Mutating an antibody Fv against an ester cyclase

The starting design was an antibody Fv set against an ester cyclase from Natrialbaceae, with VH lying mainly on strands and loops and VL reaching onto a helical patch. All structures and binding changes here were computed, not measured in the lab.

Target sequence: MDEDMTFSDPLTEVEGLDDYKDLMRGRLSALPDTDAEFHEIVAEDDVVVVHFTYRGTHEGEYKGIEPTGNKVEGTAVMIDRLKDGKIVERTEEFDTLSWFQQLGVNPAEI

Starting design: VH: EVKLQESGGGLVQPGGSLKLSCATSGFKFSARRMYWVRQTPEKRLEWVAYIIGGSSTAYYPDTVKGRFTISRDNAKNTLYLQMSRLKSEDTAMYYCARASGDLYLDYWGQGTTVTVSS VL: DIVLTQSPSSLSASLGDTITITCHASQDVVISLSWYQQKPGNIPKLLIYKASTLHTGVPSRFSGSGSGTGFTLTISSLQPEDIATYYCQQYLLQPLTFGGGTKLEIK

The predicted pose of the binder on its target:
């Protein structure tokens, strides 16, 4: 990871490694058992794309949603742009509707 | 099944050269970041080169920069380490290793021993 | 480079004991820390990634904990096959760095 890296997903945008570490901590607090099962990994030039399944249990507050105890599972794509062998930009894409539905939350109410 | 097998180690005099190979199978080699990691006689582990998937850009620590060259042949699913101007402190077991999607090393080869001795 | 300091460098324990090994990182790596087991005469094998997630096939008597700069590998109910050297590794920042290792012997 580069100190000036950027991150984005459908819910969050972050600039800088220190803020990305805080994002990682927030996710870990909400889903302490989070894990990823990697499927396809492809690369061209300085771009790496990883298709994976995420899994976790909602055991802490996440974006104002109190812990539900629900297990969540879905697929996501991570896109990393590299410079000097370091990640300078990471983008993740996942189905937010499926995510909120698994938490028992109506996306229109948040 | 993921398999990594190193070869090409041996005894060499200081100032000599040696080329290591790592044959791979069971995964899409061209997309994967690959490492050479060595284990010294003192059992310390240290990276000596890595090569990214895609562009195949290579990176080295200062201790071997200019002396070692990592390369890959994606058509043969084979990783290489060309070592030149070898020193006694280069004596080690050399492993090839694959980085996971999250970049920890998930699979290691069997290793090949390089001994640099006069 | 991130320096990883393992403690102790060696230890001796009895079958059935529970032991702990620590790894201290010179910088905050959040949970990007893995543990490897190297049995005598064998290659390193991944035990734990993301500080606490067991790699496939690893017995549940192994556990990992910690975040930031302090990490612990715990082995409960020690078995004869647990004789090994254990290494931590961080993978948040390039270059990847390893701890100095902890040699475990069983009395």
């Amino acid at each position: 990871m580069d100190e000036d890296m950027t991150f984005s997903d459908p819910l969050t945008e972050v600039e800088g490694l220190d803020d990305y570490k805080d994002l990682m901590r927030g996710r870990l607090s909400a889903l302490p058992d989070t894990d990823a099962e990697f499927h396809e990994i492809v690369a061209e030039d300085d771009v790496v794309v990883v298709h994976f399944t995420y899994r976790g249990t909602h055991e802490g507050e996440y974006k104002g949603i109190e812990p539900t105890g629900n297990k969540v599972e879905g697929t996501a794509v991570m896109i990393d742009r590299l410079k000097d062998g370091k990640i300078v930009e990471r983008t993740e894409e996942f189905d937010t509707l499926s995510w909120f539905q698994q938490l028992g939350v109506n996306p229109a109410e948040i | 099944e993921v398999k990594l097998q190193e070869s090409g180690g041996g005894l060499v005099q200081p100032g000599g050269s040696l080329k290591l190979s790592c044959a791979t199978s069971g995964f899409k080699f061209s997309a994967r970041r690959m490492y050479w990691v060595r284990q010294t006689p003192e059992k310390r582990l240290e990276w000596v080169a890595y090569i990214i998937g895609g562009s195949s850009t290579a990176y080295y620590p200062d201790t071997v920069k200019g002396r070692f060259t990592i390369s890959r042949d994606n058509a043969k699913n084979t990783l290489y380490l060309q070592m030149s101007r070898l020193k006694s402190e280069d004596t080690a077991m050399y492993y090839c290793a694959r980085a996971s999607g999250d970049l920890y090393l998930d699979y290691w080869g069997q290793g090949t021993t390089v001994t640099v001795s006069s | 480079d991130i320096v990883l300091t393992q403690s102790p460098s060696s230890l001796s324990a009895s079958l059935g004991d529970t032991i702990t090994i620590t790894c201290h990182a010179s910088q905050d790596v959040v949970i990007s820390l893995s543990w490897y087991q190297q049995k005598p005469g064998n290659i390193p094998k991944l035990l734990i990634y993301k500080a606490s997630t067991l790699h496939t096939g690893v017995p549940s008597r192994f556990s990992g904990s910690g975040s930031g700069t302090g990490f612990t590998l715990t082995i409960s109910s020690l078995q004869p096959e647990d004789i090994a050297t254990y290494y931590c590794q961080q993978y948040l920042l390039q270059p990847l760095t390893f701890g100095g290792g902890t040699k475990l012997e069983i009395k």

Numbering is sequential along each chain. Binder residues are marked VH or VL, and all others belong to the target.

VH Ala31, VH Arg32 and VH Ile52 rested on the target's hydrophobic Val42, Ile41 and Leu82, respectively. VH Ser55 hydrogen-bonded to Asp45 and Asp46, and VH Arg33 and VH Tyr59 to the Gly85 backbone. VL Asp28 made a salt bridge with Arg25 and a backbone hydrogen bond to Lys21. VL Leu92 lay against Met24 and paired backbones with Met1, while VL Tyr49 and VL Lys50 engaged Asp35.

Trial 1 tested VH Gly53Asn + VH Leu103Phe, and predicted affinity fell below that of the baseline, the best design so far. The asparagine bonded to the target's Ala43 backbone, and the phenylalanine reached Leu82 and Ile87, where the old residues had made little contact. However, the backbone bonds from VH Arg33 to Gly85 and from VH Ser55 to Asp45 disappeared, perhaps outweighing the gains.

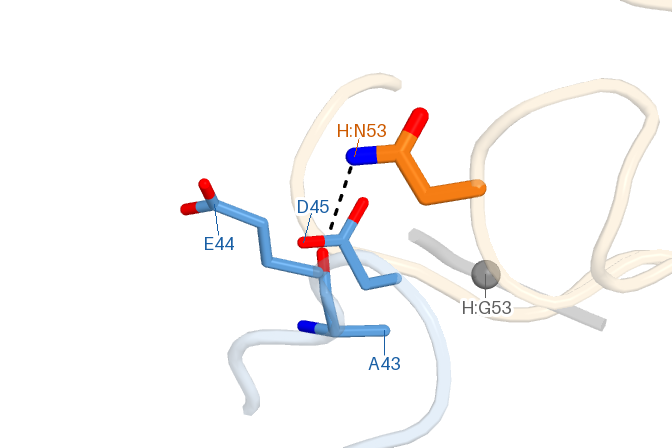
VH Gly53Asn beside target Ala43, Glu44 and Asp45, with the old residue gray, the new orange and the target blue. Dashes in these pictures mark polar contacts in a single prediction; a bond that most other predictions lack is treated as absent in the text.

Upon VH Ser55Arg + VH Asp102Glu in trial 2, the complex was predicted to form less readily. Glutamate preserved the contact with target Phe38. Arginine still touched Asp45 but lacked serine's hydrogen bonds to Asp45 and Asp46, suggesting that fit mattered more than opposite charge at this acidic loop.

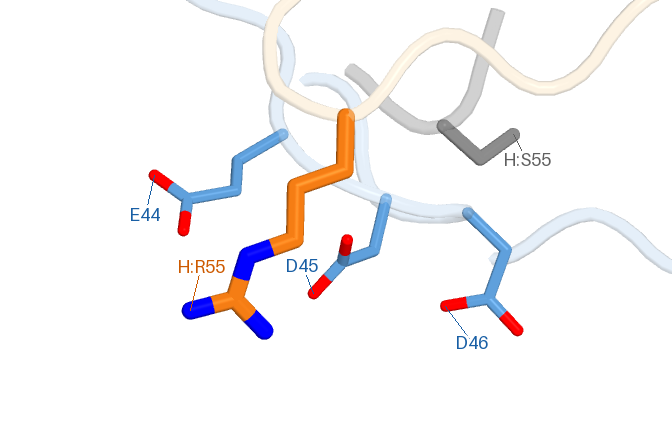
VH Ser55Arg beside target Glu44, Asp45 and Asp46.

Versus the baseline, trial 3's VH Gly101Pro + VL Leu93Ile variant was predicted to be the stronger binder. Proline settled against target Phe38, Ile41 and Val50, which glycine had only grazed, while VL position 93 traded Met1 for Leu17. Covering that hydrophobic patch with a compact, rigid ring plausibly helped, though neither mutation was tested alone. Both entered the baseline.

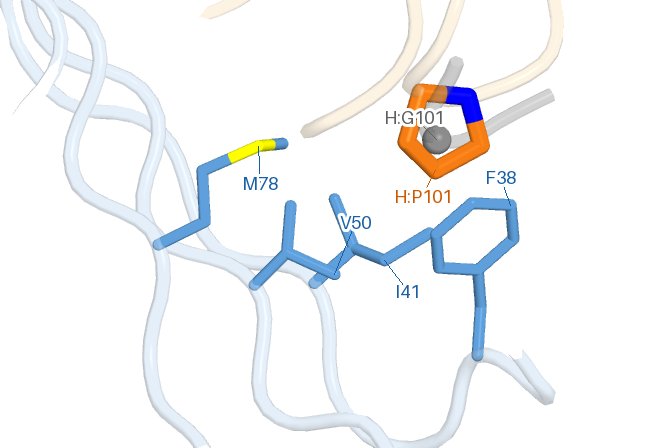
VH Gly101Pro beside target Phe38, Ile41, Val50 and Met78.

Following VH Ile52Val + VL Leu92Ile in trial 4, the Fv was expected to bind much more weakly. It could not be placed reliably, so its new contacts were unknown. Valine may have fallen short of target Leu82, or isoleucine's earlier branching may have disturbed the fit against Met1, Lys21 and Met24.

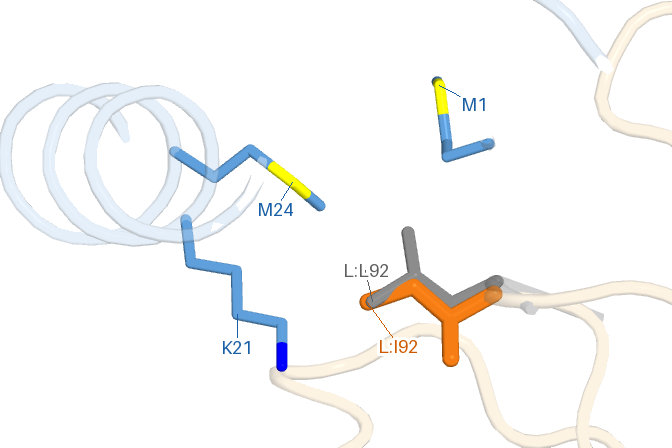
VL Leu92Ile overlaid on the earlier pose, near target Met1, Lys21 and Met24.

Trial 5's VL Asp28Ile + VL Tyr49Trp variant looked like a far worse binder in the prediction. No dependable pose emerged. Isoleucine could not supply the salt bridge to target Arg25, and tryptophan lacked the hydroxyl that had probably bonded to Asp35.

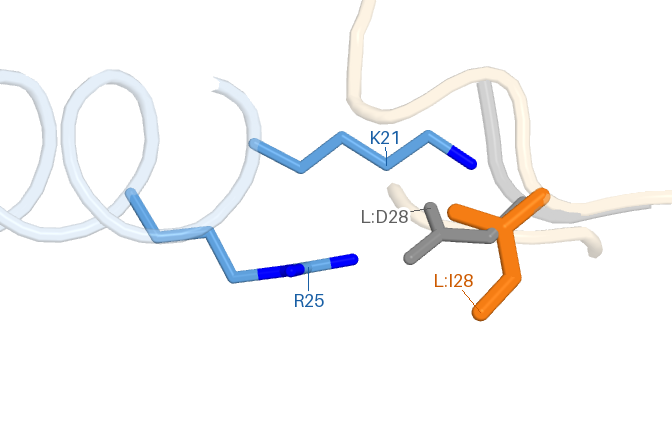
VL Asp28Ile overlaid on the earlier pose, near target Lys21 and Arg25.

Trial 6 introduced VH Pro101Ser + VL Asp28Asn, and computed affinity dropped sharply. The Fv adopted a different pose, with serine pairing backbones with target Glu13 and asparagine touching Val105. Removing a hydrophobic contact and a charge pair together may have released the original site.

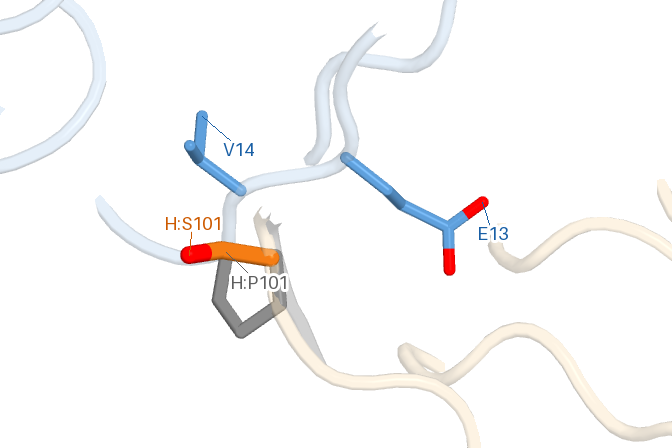
VH Pro101Ser near target Glu13 and Val14, with the old binder overlaid on the new pose.

Upon VL Thr53Ile + VL Gln94Thr in trial 7, the complex was predicted to form more readily. Isoleucine leaned on target Asp35, which the old threonine had scarcely reached. The new threonine retained glutamine's contact with Lys86 and added a hydrogen bond to the Met1 backbone. These gains apparently outweighed some lost packing on Met1 and Leu17, and both mutations joined the baseline.

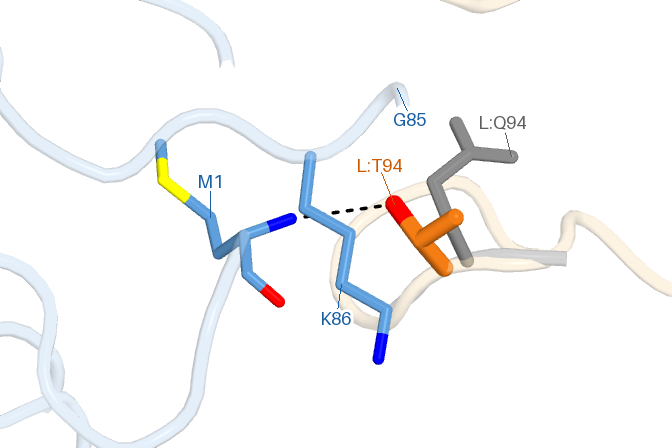
VL Gln94Thr beside target Met1, Gly85 and Lys86.

Against this baseline, trial 8's VH Gly54Tyr + VH Pro101Phe variant was predicted to be much the weaker binder. Its placement was uncertain. Aromatic rings may have crowded the space near target Glu44 or the patch that proline had covered.

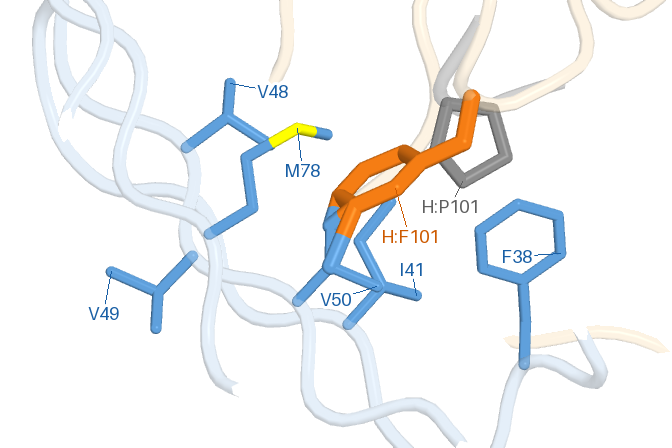
VH Pro101Phe beside target Phe38, Ile41, Val50 and Met78.

Following VH Tyr59Gly + VH Pro101Leu in trial 9, modelled binding was far weaker. Leucine kept proline's hydrophobic partners, but glycine gave up tyrosine's hold on target Asp84 and Gly85. VL Tyr49 and VL Ile53 also lost Asp35, suggesting that the disturbance spread across the interface.

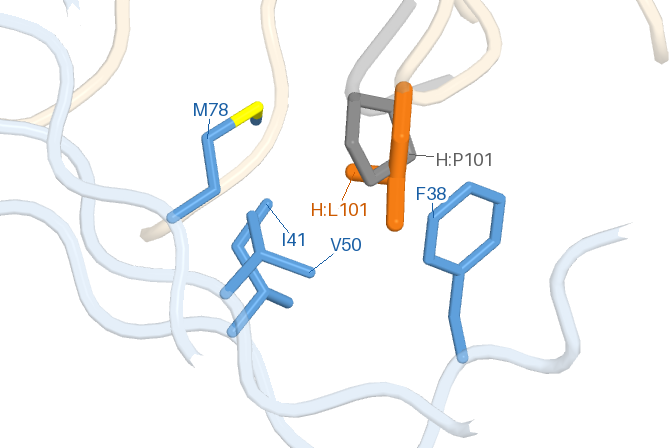
VH Pro101Leu beside target Phe38, Ile41, Val50 and Met78.

Trial 10's VH Tyr59Glu + VL Asp28His variant looked like a much poorer binder when modelled. It had no reliable pose. Glutamate would have put negative charge near target Asp84, while histidine would have removed the negative charge facing Arg25.

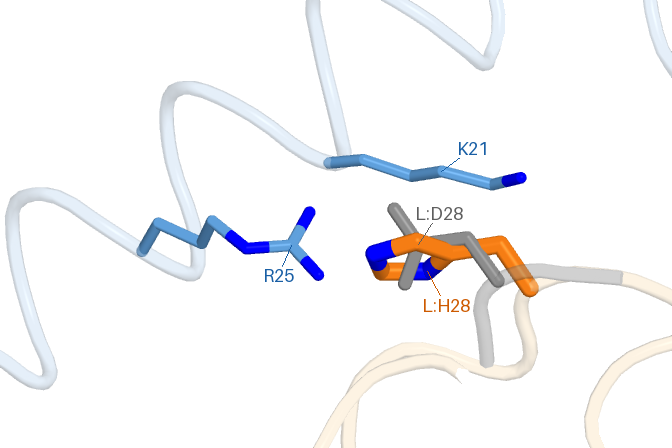
VL Asp28His overlaid on the earlier pose, near target Lys21 and Arg25.

Trial 11 tested VH Leu103Phe + VH Tyr104Lys, and predicted affinity decreased greatly. Phenylalanine gained contact with target Ile87, while lysine, like tyrosine, only brushed Phe38. VH Ala31 left Val42, and VH Arg33 lost its bond to Gly85 as in trial 1, hinting that phenylalanine here displaced its neighbours.

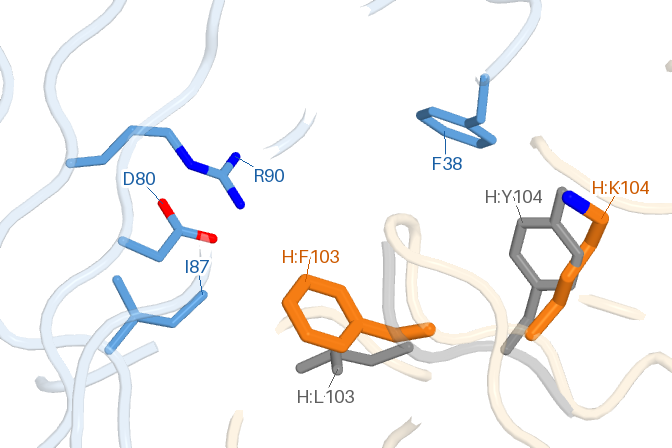
VH Leu103Phe + VH Tyr104Lys beside target Phe38, Asp80, Ile87 and Arg90.

Upon VH Gly54Tyr + VL Thr94Tyr in trial 12, the complex was expected to form far less readily. The VH tyrosine met target Glu44 and the VL tyrosine covered Gly85 and Lys86, but threonine's bond to Met1 vanished. So did the bonds from VH Arg33 to Gly85 and VH Ser55 to Asp45. Added bulk seemed a poor exchange for backbone hydrogen bonds.

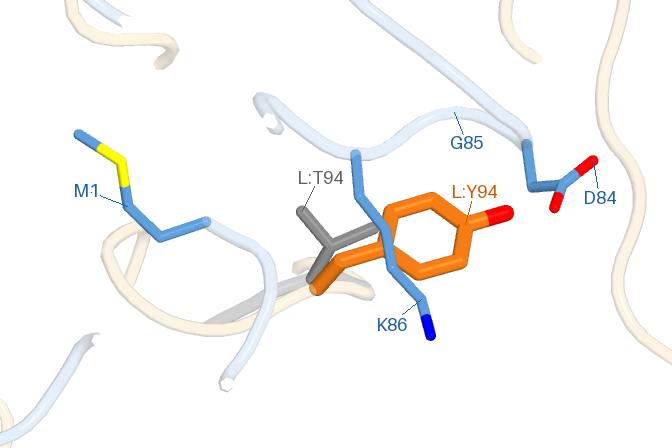
VL Thr94Tyr beside target Met1, Asp84, Gly85 and Lys86.

Versus the baseline, trial 13's VH Tyr59Leu + VL Leu92Gly variant was computed to be a far weaker binder. No trustworthy pose was found. Leucine lacked tyrosine's ring and hydroxyl for the target's Gly85 loop, and glycine had no side chain to lay against Lys21 and Met24. Either loss could have mattered.

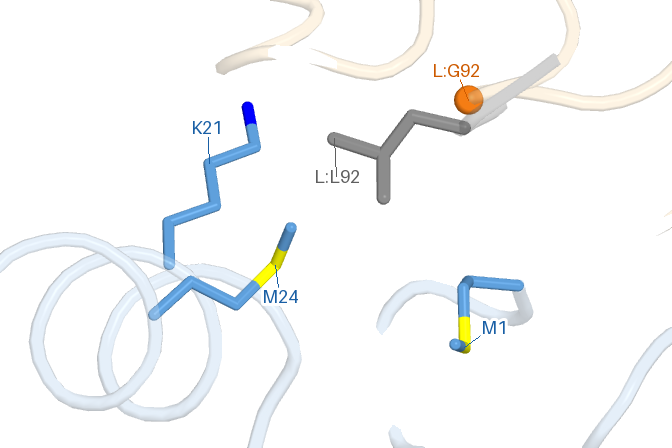
VL Leu92Gly overlaid on the earlier pose, near target Met1, Lys21 and Met24.

Following VH Arg32Lys + VL Leu92Pro in trial 14, the Fv was predicted to bind much more weakly. With its pose unresolved, contacts could not explain why. Proline may have distorted the backbone pairing with target Met1, and lysine may have fitted Ile41 less well.

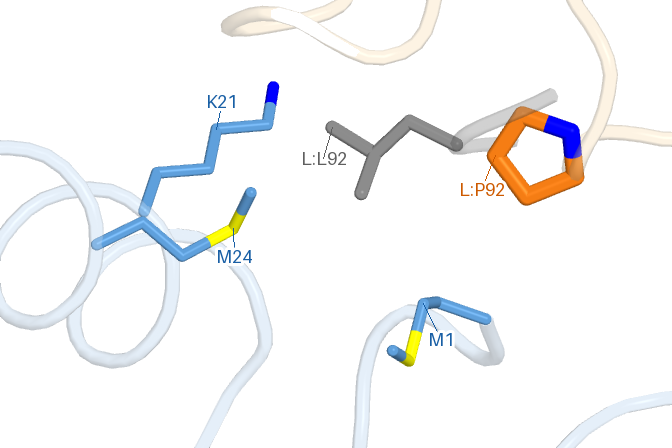
VL Leu92Pro overlaid on the earlier pose, near target Met1, Lys21 and Met24.

Trial 15's VH Ile52Ala + VH Pro101Ile variant looked like a much worse binder in the prediction. Isoleucine covered the same patch as proline, but alanine hardly reached target Leu82. VH Ser55 and VL Tyr49 also lost their hydrogen bonds, so covering the patch was apparently not enough.

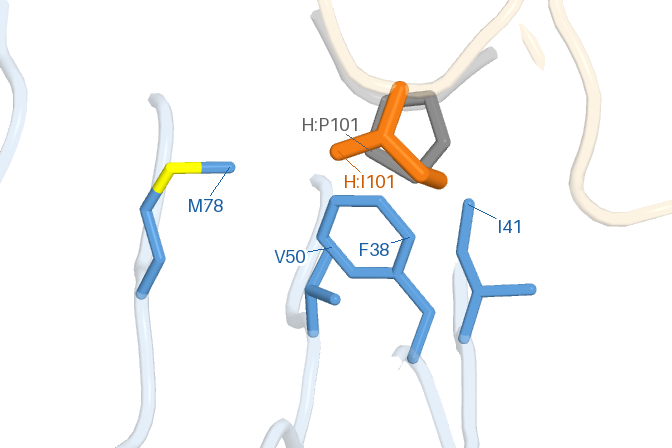
VH Pro101Ile beside target Phe38, Ile41, Val50 and Met78.

Trial 16 introduced VH Ser55Lys + VL Asp28Gly, and computed affinity fell steeply. The Fv could not be positioned with confidence, possibly because it had lost both the serine bonded to the target's acidic loop and the aspartate paired with Arg25.

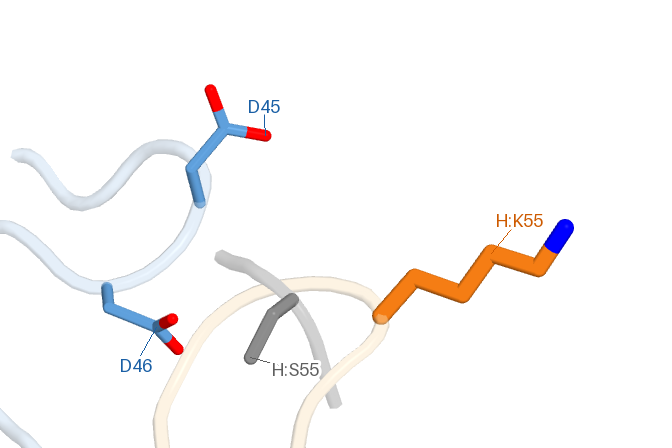
VH Ser55Lys overlaid on the earlier pose, near target Asp45 and Asp46.

The best design came from trial 7 and carried VH Gly101Pro + VL Thr53Ile + VL Leu93Ile + VL Gln94Thr. It was predicted to bind far better than the start, with a confidently modelled interface.

Final design: VH: EVKLQESGGGLVQPGGSLKLSCATSGFKFSARRMYWVRQTPEKRLEWVAYIIGGSSTAYYPDTVKGRFTISRDNAKNTLYLQMSRLKSEDTAMYYCARASPDLYLDYWGQGTTVTVSS VL: DIVLTQSPSSLSASLGDTITITCHASQDVVISLSWYQQKPGNIPKLLIYKASILHTGVPSRFSGSGSGTGFTLTISSLQPEDIATYYCQQYLITPLTFGGGTKLEIK

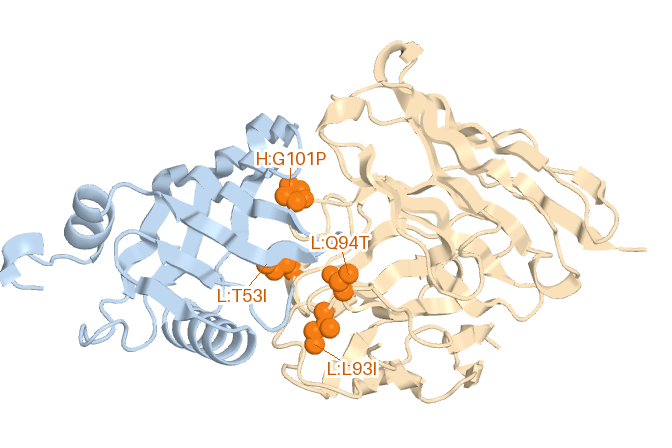
The final complex, with the target pale blue, the binder pale orange and the mutated side chains as orange spheres.

Overall, the predictions favored a compact proline at VH 101 over target Phe38, Ile41 and Val50, together with isoleucines at VL 53 and VL 93 and a hydrogen-bonding threonine at VL 94. They favored keeping acidic VL Asp28 opposite Arg25, small polar VH Ser55 at Asp45 and Asp46, aromatic VH Tyr59 at Gly85 and VL Tyr49 at Asp35, and hydrophobic VH Ile52 on Leu82 and VL Leu92 on Met24. They disfavored trimming these anchors, placing long basic residues at VH 55, and adding bulk at the cost of backbone hydrogen bonds. Because mutations always came in pairs, each single-position preference remained an inference.